Side-chain swaps in an antibody against a MoaD/ThiS family protein

The target was a MoaD/ThiS family protein from Thermoprotei: MRVCIKFLGNLAELLGSEVCLELSRCSSIAEVMWSLIKEKNVPVVPEHLIFLSGGKSVSPEDSICRFNELYVIRTLQGG

The starting antibody Fv, with heavy (HC) and light (LC) chains each numbered sequentially, was: VH: EVQLVESGGGLVQPGGSLRLSCAASGYTFTYGYNHWVRQAPGKGLEWVGYNYPYDDRTNYNEKFKGRFTISSDKSKNTAYLQMNSLRAEDTAVYYCSRGYYRGKMKYWGQGTLVTVSS VL: DIQMTQSPSSLSASVGDRVTITCRASQAIDDALAWYQQKPGKAPKLLIYSADNLATGVPSRFSGSGSGTDFTLTISSLQPEDFATYYCQEYISTPYTFGQGTKVEIK

In silico complex, binder last:
């Protein structure tokens, strides 16, 4: 299963503007993102990531497969 | 979808102990803050504390420190509130609540009643 | 510790009314403020976070404003399902504290 994630701002500088992944199961957005951040050794804390789809904030605990388009931004305050 | 179910409430005598459980559904348990919030009958909300399973951090309202212990078991997706030396003033509905973001309590259980009475 | 003071403690209103509830923090909390709705016998429900951001699934008649120490929750046109108790909560630092609550009753 293929999902593509778009990064904005500082995250785009660290991860690139888009990363596509082959997933064996529909994990939560948070589980996928935290695995990616650990794999790429990116220095962010989990609570600083904000997830957007269709111009609206979405829950990090939702299945990543529920969204056709997912954007991720980083804030120092969290979401 | 995240669901939180509290259990373990009931009637206990002053000086007694009780352990509350909060079973969570979902694979994000490690990355969410587990809060306990209580509400005495007819009263407002009072934050008890949190734990953060990601790094095992805890933080307590000082009022409860030493009597109440918050913990979790990642393998069971369950948070716990251990209450010792209970007093009549601890009578309340105890809610577990959860948020990915610190201090923001997005998901709540329906609460479990603890009654401390002789 | 930060004290959160809500005003009024209760109010009576009719369907369609504009309702305003205020919350004051004893010290500056930037925009780290949430509003919750609680109906009798139910858990609180998050309405607003970061002072003015509507939580997912919350009707647009709810809005929040303020920063620093003074905050407002507004319901632009009160609906039958909006009769409840409303709490503000700061989350700038532990211990997290709630306001005393504002009960909104049917007139």
């Amino acid at each position: 299963m293929r999902v593509c994630i778009k990064f904005l701002g500082n995250l785009a500088e660290l991860l690139g503007s888009e990363v596509c992944l082959e997933l064996s199961r529909c994990s939560s957005i948070a589980e996928v993102m935290w695995s990616l951040i650990k794999e790429k050794n990116v220095p962010v804390v989990p609570e600083h990531l904000i997830f957007l789809s269709g111009g609206k904030s979405v829950s990090p605990e939702d299945s990543i497969c529920r969204f056709n388009e997912l954007y991720v931004i980083r804030t120092l305050q969290g979401g | 979808e995240v669901q939180l179910v509290e259990s373990g409430g009931g009637l206990v005598q002053p000086g007694g102990s009780l352990r509350l459980s909060c079973a969570a559904s979902g694979y994000t348990f490690t990355y969410g803050y587990n809060h306990w919030v209580r509400q005495a009958p007819g009263k407002g909300l009072e934050w008890v504390g949190y734990n953060y399973p990601y790094d095992d951090r805890t933080n307590y309202n000082e009022k409860f420190k030493g009597r109440f212990t918050i913990s979790s078991d990642k393998s069971k997706n369950t948070a716990y509130l251990q209450m010792n030396s209970l007093r009549a003033e601890d009578t309340a509905v105890y809610y577990c609540s959860r948020g990915y973001y610190r201090g923001k309590m997005k998901y709540w259980g329906q609460g479990t009643l603890v009654t401390v009475s002789s | 510790d930060i004290q959160m003071t809500q005003s009024p403690s209760s109010l009576s209103a009719s369907v369609g009314d504009r309702v305003t509830i205020t919350c004051r923090a004893s010290q500056a909390i930037d925009d780290a403020l949430a509003w919750y709705q609680q109906k009798p016998g139910k858990a609180p429900k998050l309405l607003i976070y970061s002072a003015d951001n509507l939580a997912t699934g919350v009707p647009s008649r709810f809005s929040g404003s303020g920063s620093g120490t003074d905050f407002t929750l507004t319901i632009s046109s009160l609906q039958p399902e909006d009769f409840a108790t409303y709490y503000c909560q700061e989350y700038i630092s532990t211990p997290y504290t709630f306001g005393q609550g504002t009960k909104v009753e049917i007139k």

All structures and binding effects described here were predicted by computation, not measured.

The first variant, HC Tyr33Ser, was strongly disfavored by the calculation relative to the starting design, our initial reference. Tyr33, in CDR-H1, had rested against target Glu47 and hydrogen-bonded to it. Serine kept a hydroxyl but probably lacked the reach, and no reliable binding pose emerged.

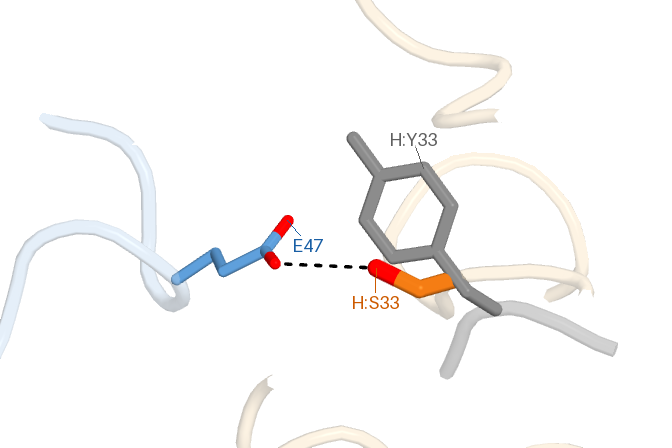
HC Tyr33Ser is shown near target Glu47, with the old side chain gray, the new one orange and target residues blue. In every panel, a dashed line is a polar contact in that particular model; only those that persist from model to model count as bonds in the text.

HC Tyr33Arg was disfavored. A positive charge might seem a natural partner for target Glu47, yet the complex could not be modelled with confidence. Charge apparently did not make up for the lost ring.

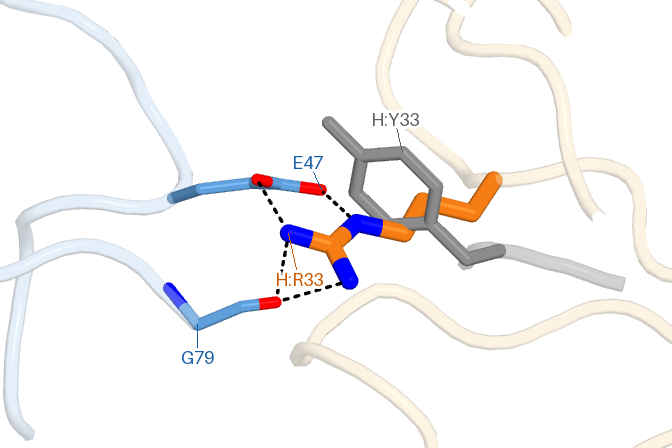
HC Tyr33Arg is shown with target Glu47 and Gly79.

With HC Arg102Lys, in CDR-H3, the calculation was essentially indifferent. Arginine had held target Glu47 through a salt bridge, a backbone hydrogen bond and close packing. Lysine only grazed it, but HC Arg57 gained a salt bridge to the same glutamate, perhaps compensating. The reference kept Arg102.

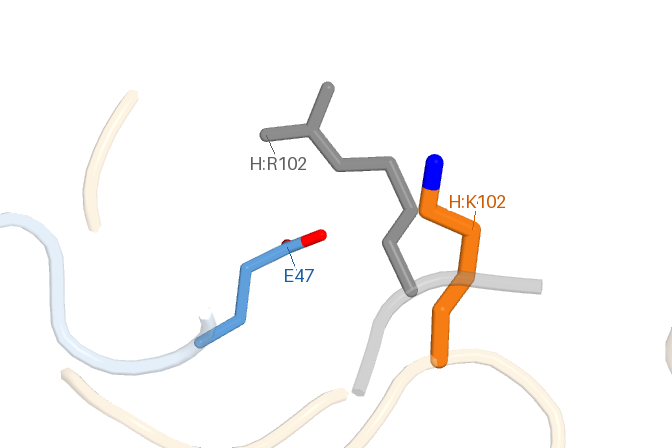
HC Arg102Lys is shown beside target Glu47.

The calculation disfavored HC Tyr33Phe + Tyr101Trp. Tyr101, in CDR-H3, had lain against target Glu47, Pro60 and Gly79 and hydrogen-bonded to the backbone of Leu49. Both swaps kept an aromatic ring while removing a hydroxyl. The pose became uncertain, and either could have been responsible.

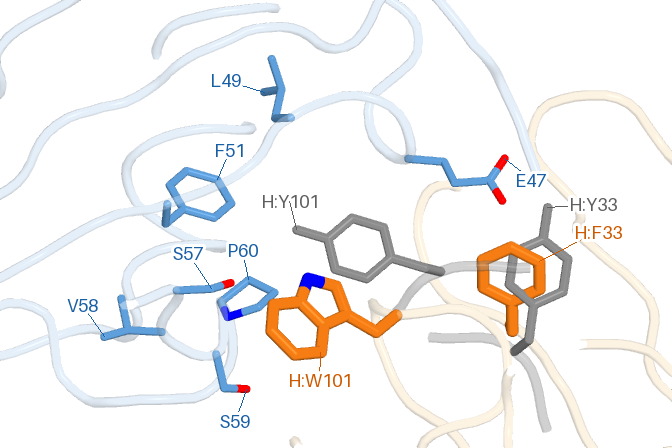
HC Tyr33Phe + Tyr101Trp is shown with target Glu47, Leu49 and Pro60.

HC Tyr54Leu + Tyr107His was heavily disfavored. Tyr54, in CDR-H2, had covered target Trp34 and Pro46, whereas Tyr107, in CDR-H3, only brushed Ser59 and Glu61. That made position 54 the likelier cause, though without a dependable pose this remained a guess.

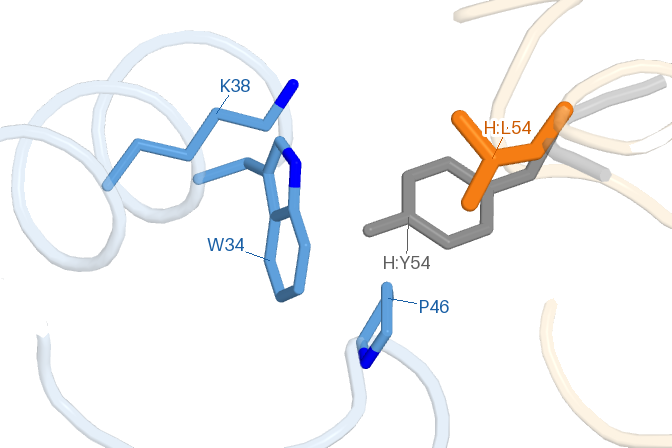
HC Tyr54Leu, laid onto the reference pose, is shown with target Trp34, Lys38 and Pro46.

HC Tyr101Glu came out disfavored, with no trustworthy placement on the target. It traded a ring for a negative charge near target Glu47, so lost packing and repulsion were both plausible explanations.

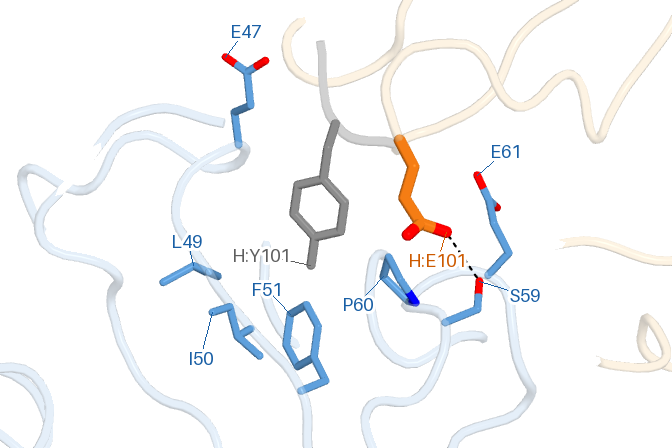
HC Tyr101Glu is shown with target Glu47, Leu49, Pro60 and Glu61.

HC Tyr27Lys + Tyr100Gln was strongly disfavored. Tyr27, in CDR-H1, had hardly reached target Glu31. Tyr100, in CDR-H3, had nestled among target Ala30, Pro46, Glu47 and Pro60, hydrogen-bonding to the Pro46 backbone. Glutamine may have filled that space poorly, but the geometry was unresolved and the swaps were not separated.

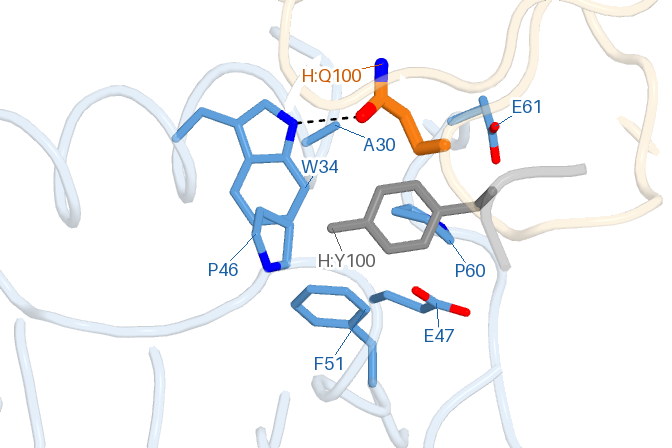
HC Tyr100Gln is shown among target Ala30, Pro46, Glu47 and Pro60.

On its own, HC Tyr54Leu was sharply disfavored and gave no convincing complex, so it sufficed to explain the earlier pair's result. Leucine is hydrophobic, but its branched shape presumably could not match a flat ring against target Trp34 and Pro46.

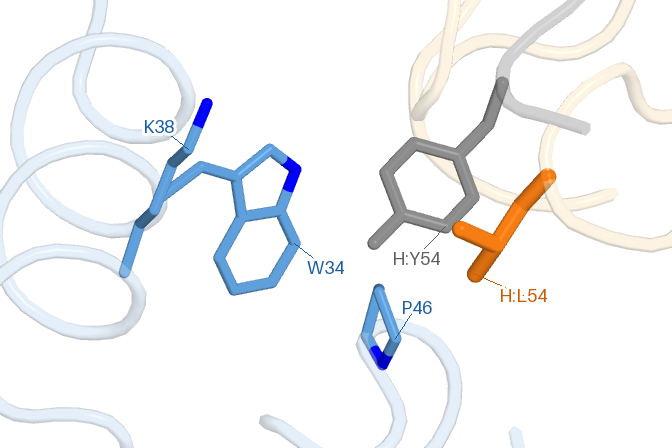
HC Tyr54Leu is shown beside target Trp34, Lys38 and Pro46.

The calculation strongly disfavored HC Tyr33Asn and settled on no clear pose. Asparagine can donate a hydrogen bond but, like serine, is short. Polarity alone seemed insufficient beside target Glu47.

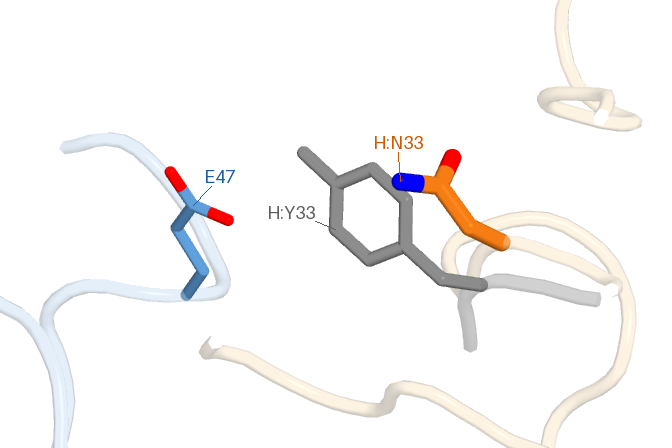
HC Tyr33Asn, laid onto the reference pose, is shown near target Glu47.

HC Tyr101Leu + Lys104Asn was also heavily disfavored. Lys104, in CDR-H3, had touched target Gly79, the end of the modelled chain, and hydrogen-bonded to its backbone. Asparagine shortened that reach, while leucine removed the ring and hydroxyl at 101. The binding mode was doubtful, and the cost could not be divided.

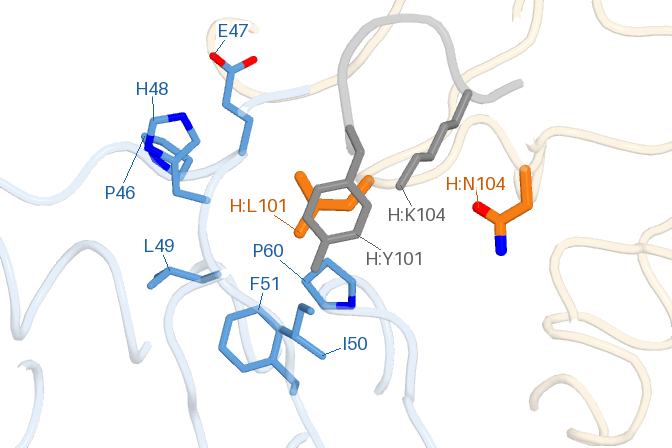
HC Tyr101Leu + Lys104Asn is shown with target Glu47, Leu49 and Pro60.

For HC Tyr100Ser + Tyr101Lys, the result was strongly disfavored, with no secure pose. Together these tyrosines had contacted target Pro46, Glu47 and Pro60 and bonded to the target's backbone. A small polar residue and a flexible charged one probably could not rebuild that surface.

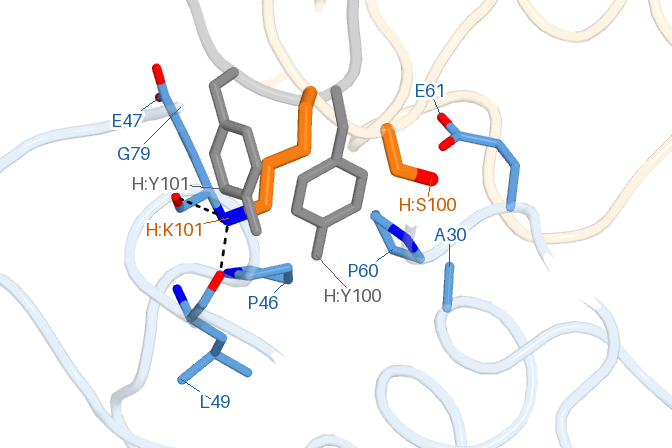
HC Tyr100Ser + Tyr101Lys is shown with target Pro46, Glu47, Leu49 and Pro60.

HC Tyr52His, in CDR-H2, was strongly disfavored. Tyr52 had only skimmed target Pro46, and the variant could not be placed reliably, so the contacts did not explain so large an effect.

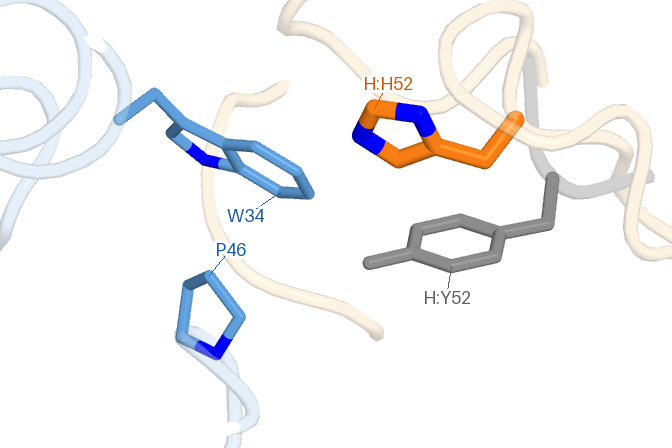
HC Tyr52His is shown near target Trp34 and Pro46.

HC Tyr101Thr was disfavored and left the pose in doubt. Threonine's hydroxyl sits close to the main chain, probably too far back to meet the backbone of target Leu49, and it offers little surface to Pro60.

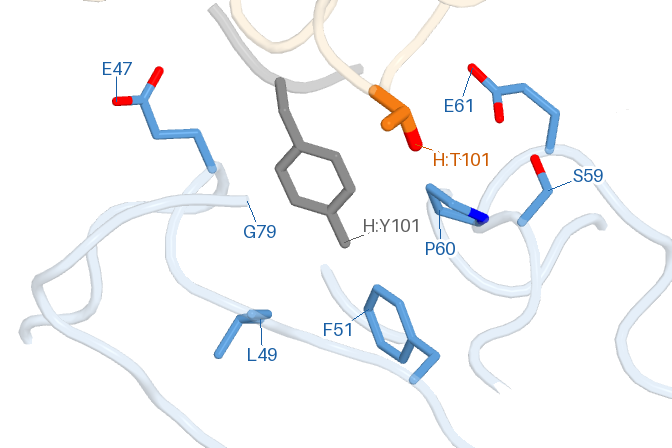
HC Tyr101Thr is shown with target Glu47, Leu49, Pro60 and Gly79.

HC Tyr31Phe, in CDR-H1, was favored by the calculation and became the reference. Tyrosine had contacted target Ala30, Glu31 and Trp34. Phenylalanine kept Ala30 and Trp34 but exchanged Glu31 for Pro46, suggesting that without the hydroxyl the ring sat better on this nonpolar patch. HC Thr28 now touched target Glu31, and HC Tyr101 reached target Ile50.

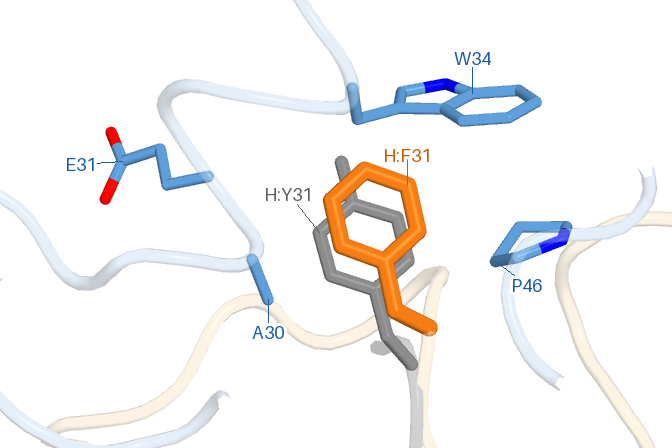
HC Tyr31Phe is shown with target Ala30, Glu31, Trp34 and Pro46.

Against this new reference, HC Tyr54Glu + Tyr100Arg was strongly disfavored. Tyr54 had been lying against target Trp34, Val45 and Pro46 and hydrogen-bonding to the Val44 backbone, while Tyr100 met Ala30, Pro46 and Pro60. No credible pose remained, plausibly because both swaps put charges against largely nonpolar surfaces.

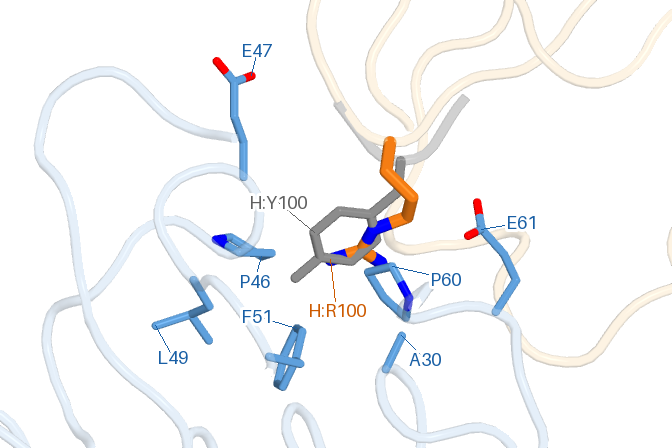
HC Tyr100Arg, laid onto the reference pose, is shown with target Ala30, Pro46, Glu47 and Pro60.

The calculation strongly favored HC Phe31Ile + Tyr54Phe, which became the reference. Isoleucine retained target Ala30, Trp34 and Pro46. Phe54 retained target Trp34, Val45 and Pro46, giving up the hydrogen bond to Val44. Nearby, HC Thr28 traded simple contact with target Glu31 for hydrogen bonding, and HC Tyr52 settled against target Glu47 and bonded to its backbone. A snugger nonpolar fit may have positioned these neighbors, but neither swap could be credited alone.

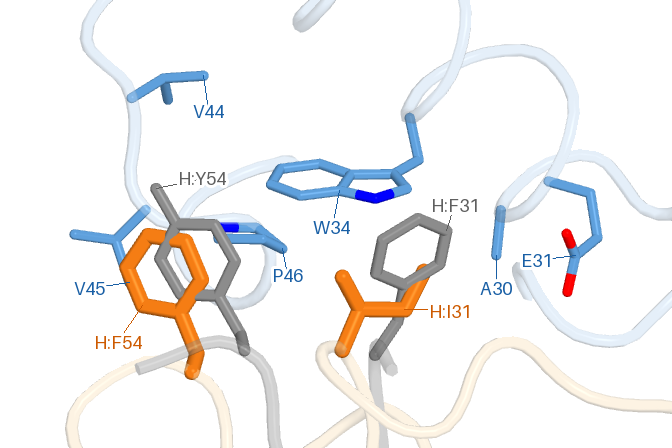
HC Phe31Ile + Tyr54Phe is shown with target Ala30, Trp34, Val45 and Pro46.

HC Tyr101Leu + Lys106Leu was heavily disfavored. Leu101 kept only target Pro60, losing Glu47, Ile50, Gly79 and the hydrogen bond to Leu49. Leu106, in CDR-H3, still touched target Glu61, though without lysine's charge. HC Thr28 and Tyr52 also lost their hydrogen bonds. New bonds from HC Tyr100 to target Glu31, and from HC Lys104 to target Ser59 and Glu61, apparently fell short. The contacts pointed toward position 101 without isolating it.

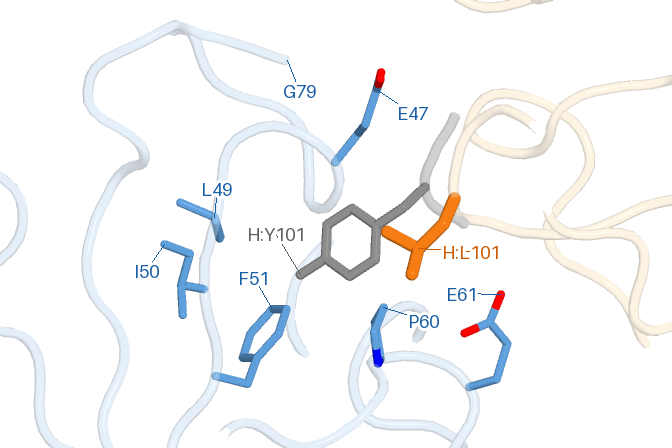
HC Tyr101Leu is shown with target Glu47, Leu49, Ile50, Pro60 and Gly79.

HC Tyr52Phe + Tyr101Trp was strongly disfavored, and its binding geometry was uncertain. The tyrosines had hydrogen-bonded to the backbones of target Glu47 and Leu49, respectively. Losing either hydroxyl could have mattered, as could tryptophan's bulk.

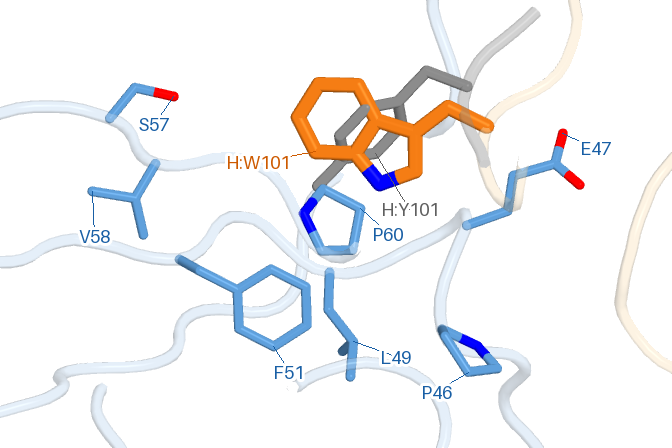
HC Tyr52Phe + Tyr101Trp is shown with target Pro46, Glu47, Leu49 and Pro60.

The best design overall therefore carried HC Tyr31Ile + Tyr54Phe. It had a confidently predicted interface and was strongly favored over the start. Its sequence was: VH: EVQLVESGGGLVQPGGSLRLSCAASGYTFTIGYNHWVRQAPGKGLEWVGYNYPFDDRTNYNEKFKGRFTISSDKSKNTAYLQMNSLRAEDTAVYYCSRGYYRGKMKYWGQGTLVTVSS VL: DIQMTQSPSSLSASVGDRVTITCRASQAIDDALAWYQQKPGKAPKLLIYSADNLATGVPSRFSGSGSGTDFTLTISSLQPEDFATYYCQEYISTPYTFGQGTKVEIK

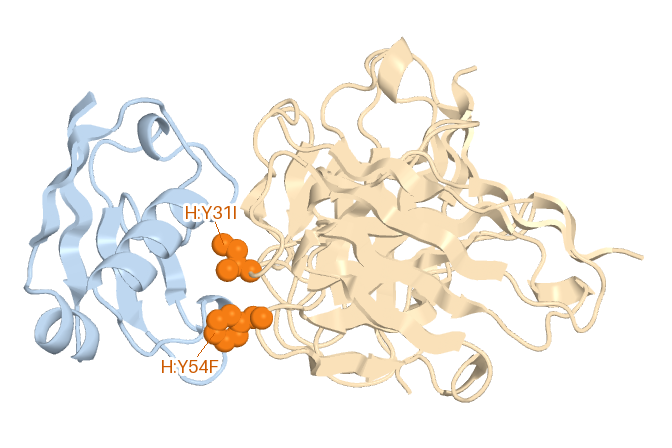
The final complex is shown with the target pale blue, the antibody pale orange and the side chains that differ from the start as orange spheres.

So what did this target want? Over its Ala30, Trp34, Val45 and Pro46, the predictions favored nonpolar side chains, best of all HC Ile31 together with Phe54. Position 31 did not need a ring, whereas position 54 seemed to, since leucine was disfavored there.

Around target Glu47, Leu49 and Pro60, the predictions favored keeping HC Tyr33, Tyr52, Tyr100 and Tyr101, each combining ring contact with a hydrogen bond, although Tyr100 was only changed alongside other residues. HC Arg57 and Arg102 supplied salt bridges to target Glu47, and lysine was tolerated at 102. At the edges, HC Thr28, HC Lys104 and LC Thr56 hydrogen-bonded to target Glu31, Gly79 and Asp62, respectively, though their individual worth was not established.

The swaps to avoid, by these predictions, were those replacing the central tyrosines with short or charged side chains, even when the charge complemented the target. Other rings were not safe substitutes either: dropping a hydroxyl was favored only on the nonpolar patch.